Biochemist: A tryptophan on a target loop stands out at this site, beside a mostly helical surface. The target is a pseudouridine synthase from an Oceanospirillaceae bacterium, possibly just one domain, and the binder is a nanobody, numbered sequentially rather than by an antibody scheme.

Target: MATAQAAQLLRELGVLQREIQNVGLWSDLSPSEEAMMSSQPFCCDSMSFTSWLQWIFVPRMLYMIESESALPGKSAMHPMAVEALAEMQEQAKGVLDSVKRLDVLISA

Starting nanobody: QVQLVESGGGLVQPGGSLRLSCVDSRSFLSFYTMNWYRQAPGKERELVAALTSSGRTNYADSVKGRFTISRDNAKNTVYLQMRDLKPEDTAVYYCNLSLPGYPDFGPWGQGTQVTVSS

In silico complex, binder last:
Amino acid sequence: MATAQAAQLLRELGVLQREIQNVGLWSDLSPSEEAMMSSQPFCCDSMSFTSWLQWIFVPRMLYMIESESALPGKSAMHPMAVEALAEMQEQAKGVLDSVKRLDVLISA
Amino acid sequence: QVQLVESGGGLVQPGGSLRLSCVDSRSFLSFYTMNWYRQAPGKERELVAALTSSGRTNYADSVKGRFTISRDNAKNTVYLQMRDLKPEDTAVYYCNLSLPGYPDFGPWGQGTQVTVSS
Repeated sequence: MATAQAAQLLRELGVLQREIQNVGLWSDLSPSEEAMMSSQPFCCDSMSFTSWLQWIFVPRMLYMIESESALPGKSAMHPMAVEALAEMQEQAKGVLDSVKRLDVLISA
Repeated sequence: QVQLVESGGGLVQPGGSLRLSCVDSRSFLSFYTMNWYRQAPGKERELVAALTSSGRTNYADSVKGRFTISRDNAKNTVYLQMRDLKPEDTAVYYCNLSLPGYPDFGPWGQGTQVTVSS
């Protein structure tokens, strides 16, 4: 992975965290071990999408970047984010935009 | 690669104060749980204080009310303010970052010596 891509990803992960905080969804309450082991996309049967972002996606990305492991070759989180946050309308715009940029950065 | 650098240790008399600093080369400290550990000679490393990514703090019973963990994101720095120091606080102090789901991940600093003696 290129150094520039890693730096862009780290900055965008920071934006994502801030946007989730802005809408009050960055939490102290981690999902149970059982919930974290879901085999469903985004753990959609066991936790909210923003909880999946906070407790699975962000730590996984940080781990891969910091260990210089191979990143996923593609990412398509934005459609799920749109569905999961539909009731928040404009309030969720920052989170949705950040997820879309992350999909693009990862899939490049 | 992340590198953590602790500083601020030294020799102090009982009842004194020190502030330890831990500097991370990255601008994204708010992702991590920030931890301070200490290890006295011949003892196991023990958790002293933690600050979660949501801002919640946790302290070992032996330091509650005397130690305060805090973070300055603009400086990429975590602090451990130590007050009312006692000889039993003598140890090498380490800062460390942790991630949910990755218990063995997390850079360690080199440590800074705190010595409390009369």

Structural biologist: That is the target's Trp26, which hydrogen-bonds to the binder's Ser53 in CDR2. Every structure and binding outcome here is computed, and none rests on experiment.

Biochemist: Staying in CDR2, the binder's Arg56 forms a salt bridge with the target's Asp28. What does R56Y do?

Structural biologist: Predicted binding is much weaker, and the mutant has no reliable placement on the target. Tyrosine probably suits this acidic spot poorly, being bulky and uncharged.

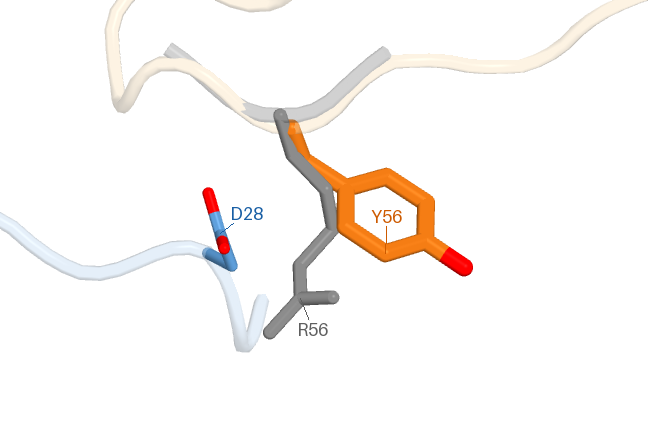
R56Y laid onto the earlier pose near the target's Asp28, with the old side chain gray, the new one orange and target residues blue. Dashes in these pictures mark polar contacts in a single prediction; some don't hold up in repeat predictions, and the text doesn't count them.

Biochemist: In CDR1, Phe28 lies against the target's helical Leu10, Arg11 and Gly14. How about F28E?

Structural biologist: It is expected to hurt, and the docking becomes uncertain. Glutamate might seem a partner for Arg11, but it likely covers the nonpolar surface around Leu10 poorly.

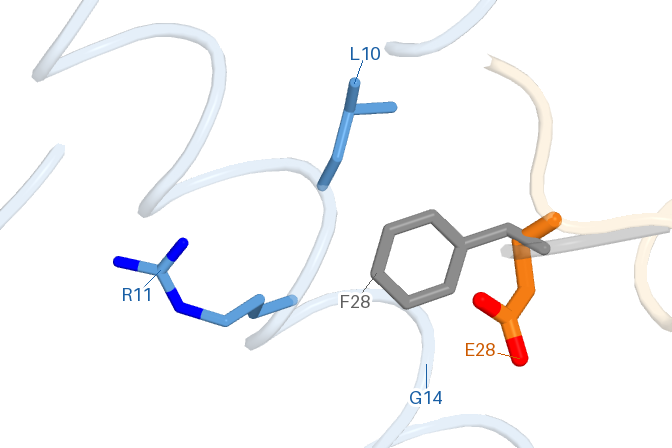
F28E overlaid on the earlier pose, with the target's Leu10, Arg11 and Gly14.

Biochemist: Now F31Y with T52S. The binder's Phe31 sits between helices, against the target's Leu13, Gly14, Gln17, Val58 and Leu62, while Thr52 in CDR2 grazes the target's Asp28.

Structural biologist: The pair is strongly disfavored by the calculation, with no dependable pose. Burying a hydroxyl in that greasy groove could be costly, though I can't separate the swaps.

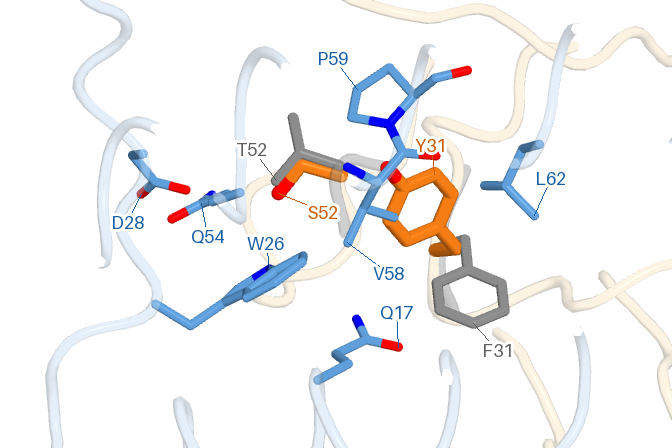
F31Y and T52S overlaid on the earlier pose, with target residues including Gln17, Asp28 and Leu62.

Biochemist: Take R26N, S30H, Y102I and F105H together. In CDR1, Arg26 has no steady partner and Ser30 hydrogen-bonds to the target's Gln17. In CDR3, Tyr102 covers the target's Pro59, Arg60 and Tyr63, and Phe105 meets its Tyr63 and Glu66.

Structural biologist: Predicted binding is far weaker, and no clear complex emerges. Losing the serine hydroxyl or changing either ring beside the target's Tyr63 could be responsible.

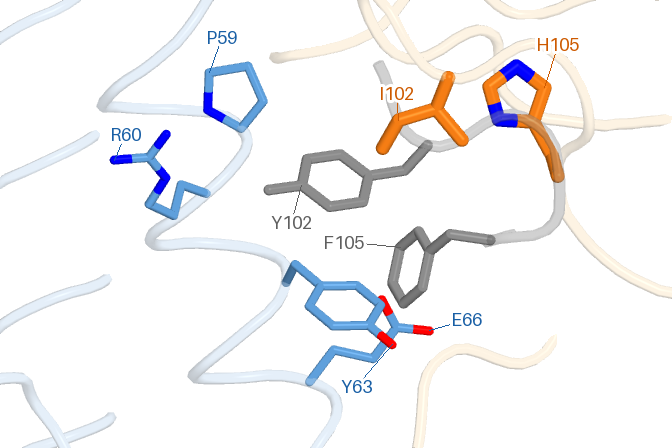
Y102I and F105H beside the target's Pro59, Arg60, Tyr63 and Glu66.

Biochemist: Tyr32 in CDR1 only brushes the target's Leu62 and Glu66. What about Y32F?

Structural biologist: It is computed to be very unfavorable, leaving the pose unresolved. Such light contacts don't explain so large an effect.

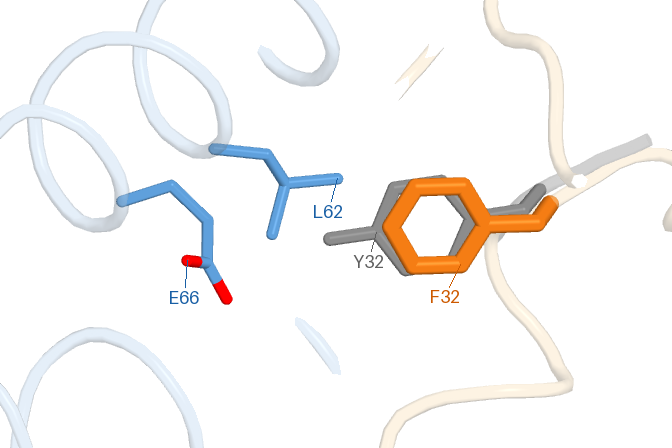
Y32F near the target's Leu62 and Glu66.

Biochemist: And F28T, replacing the binder's ring on the target's Leu10, Arg11 and Gly14?

Structural biologist: That is expected to hurt badly, with no trustworthy docking. Like glutamate, threonine is smaller and more polar, so this design may rely on nonpolar cover there.

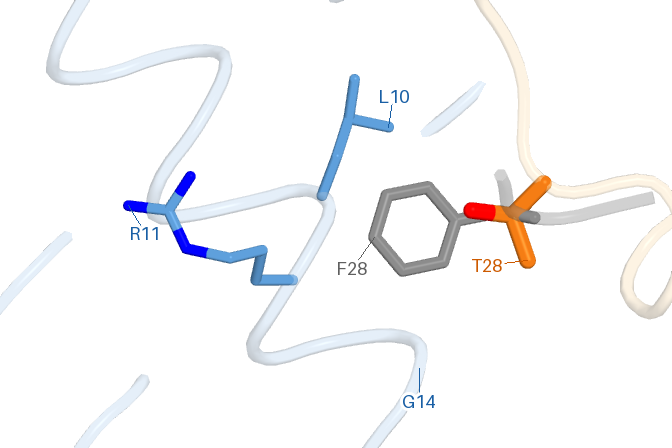
F28T overlaid on the earlier pose, with the target's Leu10, Arg11 and Gly14.

Biochemist: Consider F31L with R56K, changing the binder's ring in the groove and its salt bridge to the target's Asp28.

Structural biologist: Predicted binding is much stronger, and this becomes the current lead. Leu31 keeps the target's Leu13, Gly14, Gln17 and Leu62 but no longer reaches Val58. Lys56 touches the target's Asp28 without a salt bridge, and the binder's Tyr32 gains a hydrogen bond to the target's Glu66. Leucine may let CDR1 settle more comfortably, but neither swap is isolated.

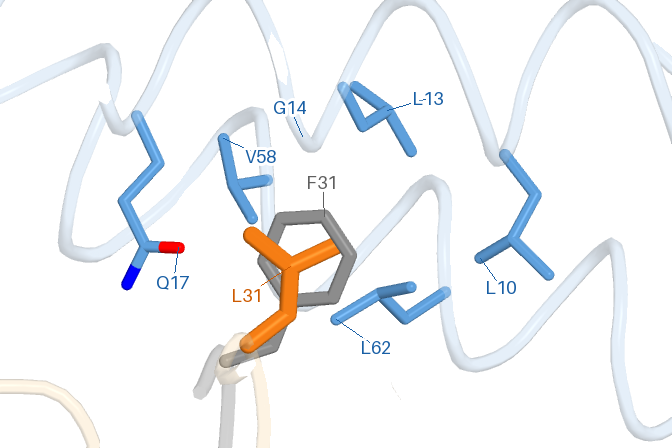
F31L among the target's Leu10, Leu13, Gly14, Gln17, Val58 and Leu62.

Biochemist: On that lead, what of F28V, P100Y, D104G and F105Y? The binder's Phe28 now has no steady contact, nor does Asp104 in CDR3. Pro100 rests on the target's Trp55 and Pro59, and Phe105 on its Tyr63 and Glu66.

Structural biologist: The set is favored by the calculation, and all four carry forward. Val28 skims the target's Leu10 and Gly14, Tyr100 spans its Ser30 and Trp55, Tyr105 keeps the same partners, and Gly104 stays clear. The binder's Leu99 picks up the target's Pro59, while Arg26 loses a salt bridge to the target's Glu66 and Lys56 leaves its Asp28. Broader CDR3 packing may outweigh those losses, though the credit can't be divided.

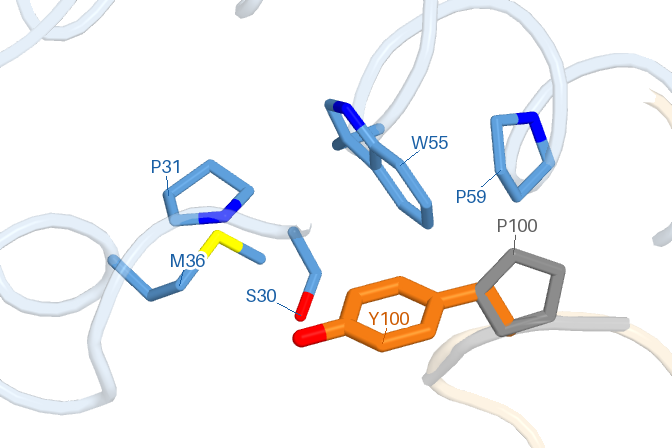
P100Y with the target's Ser30, Pro31, Met36, Trp55 and Pro59.

Biochemist: Suppose we add S27K and L99K. Ser27 in CDR1 is just within reach of the target's Glu66, and Leu99 nestles against its Pro59, Leu62 and Tyr63.

Structural biologist: Together they are computed to be highly unfavorable, with no settled pose. I suspect the cost of burying lysine's charge on that hydrophobic patch, although S27K may contribute.

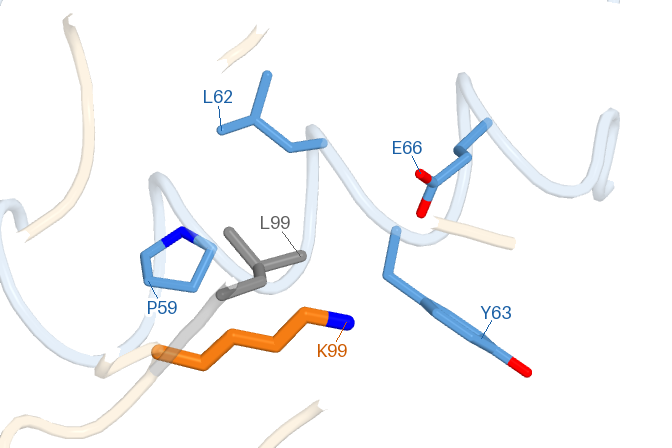
L99K beside the target's Pro59, Leu62, Tyr63 and Glu66.

Biochemist: Gly106 in CDR3 makes no lasting contact with the target. Does G106N matter?

Structural biologist: It is expected to help, and joins the current lead. Asn106 has no steady contact either, but the binder's Ser27 gains a hydrogen bond to the target's Glu66. The effect is presumably indirect, perhaps from restraining a flexible backbone.

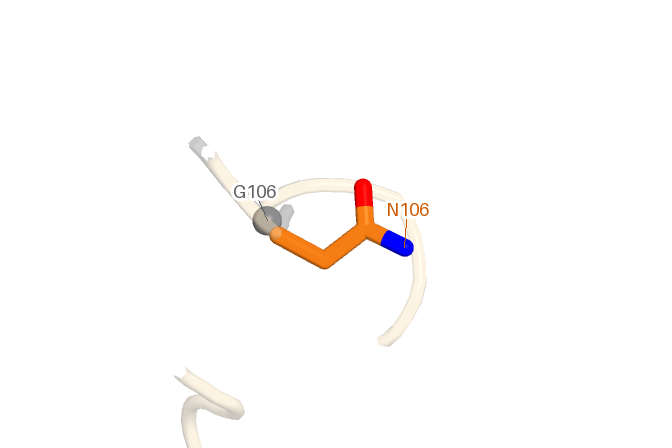
G106N, with no target residue close enough to be drawn.

Biochemist: What about L31I with Y32D? In the current lead, Leu31 contacts the target's Leu13, Gln17 and Leu62, and Tyr32 leans on that same Leu62.

Structural biologist: Predicted binding is far weaker, and the placement is unreliable. Isoleucine branches nearer the backbone and may fit the groove poorly, while aspartate would bring negative charge near the target's Glu66. Either could be responsible.

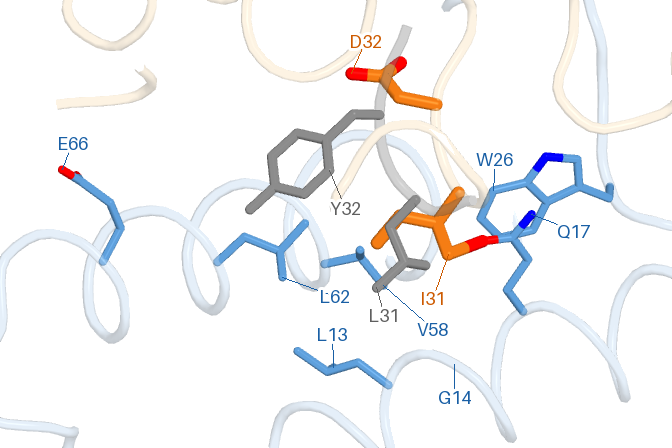
L31I and Y32D with target residues including Leu13, Gln17, Leu62 and Glu66.

Biochemist: Then S53A, S54A, Y100A and Y102P. The binder's Ser53 bonds to the target's Trp26, and Ser54 touches its Asp28. Tyr100 covers the target's Ser30 and Trp55, and Tyr102 its Pro59, Arg60 and Tyr63.

Structural biologist: The calculation heavily disfavors this mutant and finds no convincing pose. Stripping hydroxyls from CDR2 and rings from CDR3 probably removes too much at once, and proline may distort the loop.

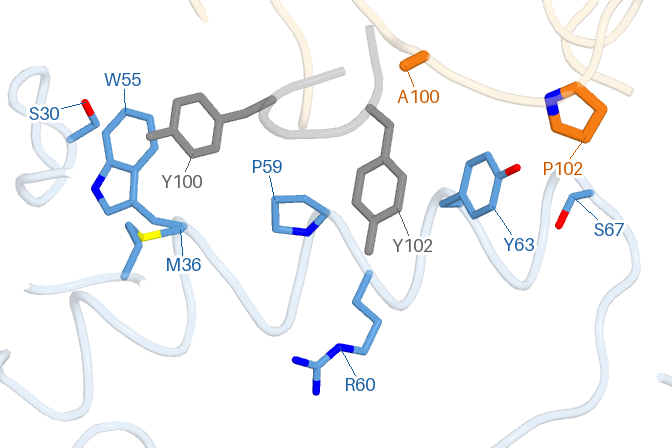
Y100A and Y102P overlaid on the earlier pose, with target residues including Trp55, Pro59, Arg60 and Tyr63.

Biochemist: How does Y32F fare in this background, where the binder's Tyr32 rests on the target's Leu62?

Structural biologist: Predicted binding is essentially unchanged, so the lead keeps tyrosine. Phe32 still meets Leu62, and the binder's Leu31 adds the target's Gly14. The hydroxyl seems dispensable here, although the same swap was very unfavorable in the starting design. A result needn't transfer between backgrounds.

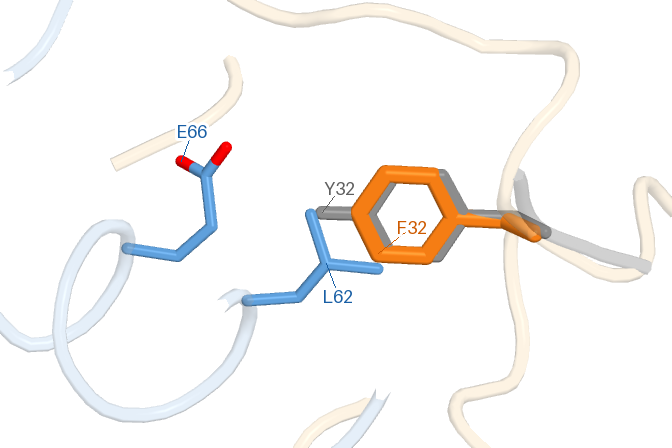
Y32F beside the target's Leu62 and Glu66.

Biochemist: Now S27N with L31G. The binder's Ser27 hydrogen-bonds to the target's Glu66, and Leu31 occupies the groove by its Leu13, Gln17 and Leu62.

Structural biologist: These are expected to hurt greatly, and no firm docking remains. Glycine would leave the groove empty, my main suspicion, but asparagine could also disturb the hydrogen bond.

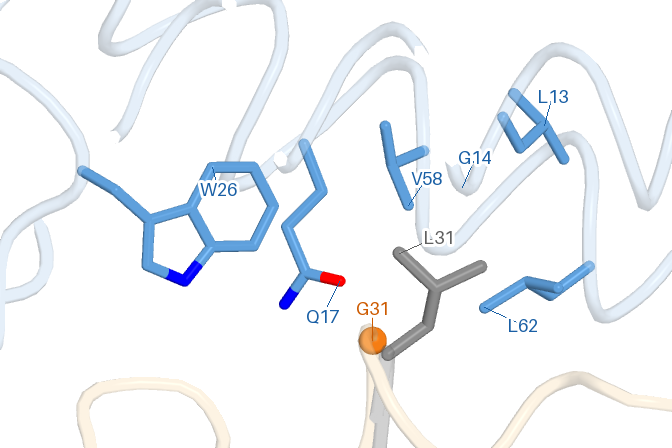
L31G overlaid on the earlier pose, with target residues including Leu13, Gln17 and Leu62.

Biochemist: And S27T alone, at the binder's hydrogen bond to the target's Glu66?

Structural biologist: It is computed to be about neutral, so serine stays. Thr27 keeps the bond, presumably because it also offers a short hydroxyl side chain. The binder's Arg26 regains its salt bridge to that glutamate without evident benefit.

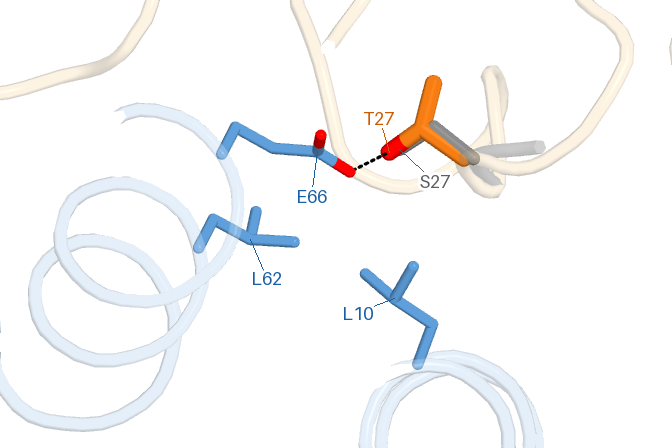
S27T near the target's Leu10, Leu62 and Glu66.

Biochemist: What happens with L31H and Y32R, replacing the binder's leucine in the groove and its ring on the target's Leu62?

Structural biologist: Predicted binding is much weaker, with the pose in doubt. Both swaps put polar groups against hydrophobic surface, which probably costs more than arginine could recover from the target's nearby Glu66.

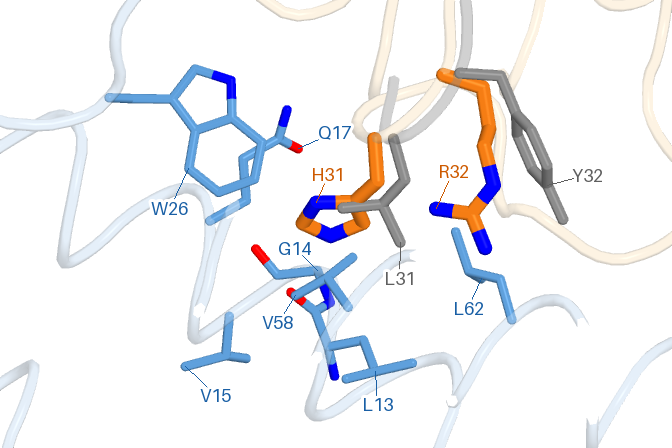
L31H and Y32R overlaid on the earlier pose, with target residues including Leu13, Gln17, Val58 and Leu62.

Biochemist: Take S54H with L99W. The binder's Ser54 touches the target's Asp28, and Leu99 sits on its Pro59, Leu62 and Tyr63.

Structural biologist: This mutant is strongly disfavored by the calculation. His54 still touches Asp28, and Trp99 keeps leucine's partners, reaches the target's Glu66 and hydrogen-bonds to its Pro59 backbone. The binder's Arg26 and Tyr32 also engage that glutamate. But its Val2 and Ser27 lose their hydrogen bonds there, and Ser53 loses its bond to the target's Trp26. The bulkier side chains may shift the nanobody, so new contacts needn't mean a better fit.

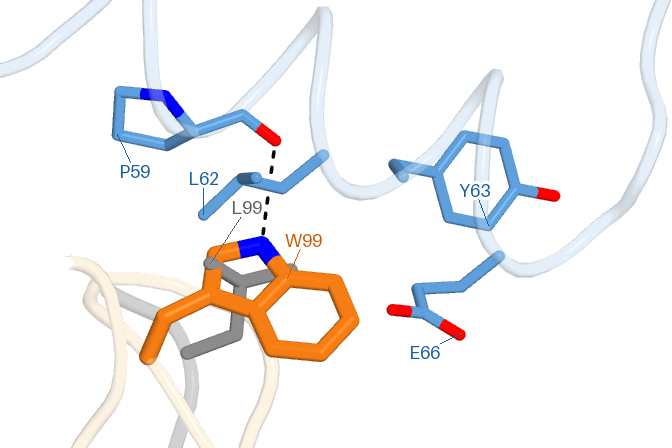
L99W with the target's Pro59, Leu62, Tyr63 and Glu66.

Biochemist: What about restoring the starting residues with L31F and Y100P? The binder's Leu31 meets the target's Leu13, Gln17 and Leu62, and Tyr100 its Ser30 and Trp55.

Structural biologist: That is computed to be very unfavorable. Phe31 adds the target's Gly14 and Val58, and Pro100 contacts its Met36 and Trp55. However, the binder's framework Val2 and its Ser27 both let go of the target's Glu66. The larger ring may push that edge away, though the proline could share the blame.

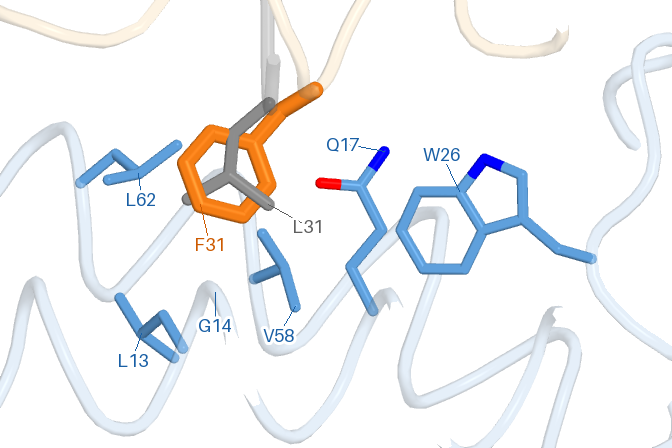
L31F among the target's Leu13, Gly14, Gln17, Trp26, Val58 and Leu62.

Biochemist: Which design comes out best overall?

Structural biologist: The one carrying F28V, F31L, R56K, P100Y, D104G, F105Y and G106N. Its modelled interface is confident, and predicted binding is far stronger than at the start.

Final nanobody: QVQLVESGGGLVQPGGSLRLSCVDSRSVLSLYTMNWYRQAPGKERELVAALTSSGKTNYADSVKGRFTISRDNAKNTVYLQMRDLKPEDTAVYYCNLSLYGYPGYNPWGQGTQVTVSS

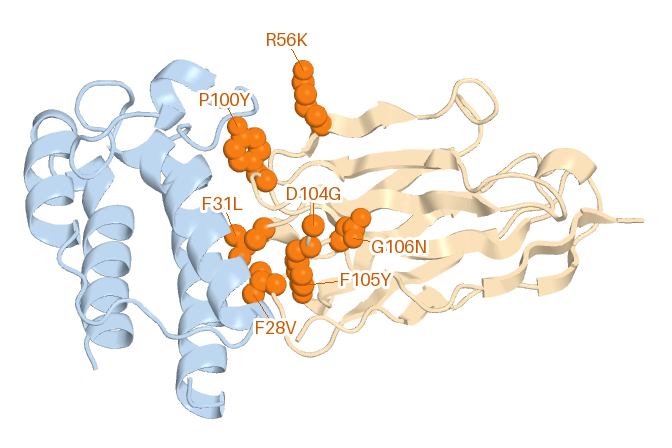
The whole final complex, with the target pale blue, the binder pale orange and side chains that differ from the start as orange spheres.

Biochemist: So what does this target want from a binder?

Structural biologist: The predictions favor a hydrophobic center with moderately sized side chains: leucine at binder position 31, between the target's Leu13 and Leu62, and leucine at 99, on its Pro59, Leu62 and Tyr63. Around these they favor rings, with tyrosine or phenylalanine at 32 and tyrosines at 100, 102 and 105, covering the target's Trp55 and the helix face around its Tyr63.

At the rim, the favored design uses small hydrogen-bonding residues: serine or threonine at 27 for the target's Glu66, which also bonds to the binder's Val2 backbone, serine at 30 for its Gln17, and serine at 53 for its Trp26. Binder position 28 stays nonpolar, lysine at 56 sits by the target's Asp28, and asparagine at 106 seems to help indirectly.

The calculations argue against tyrosine at 56, polar residues at 28, charge at 32 or 99, extra bulk at 31 or 99, and a polar, beta-branched or missing side chain at 31. Many of these preferences come from combined swaps, so they are inferences about single positions, and all await experiment.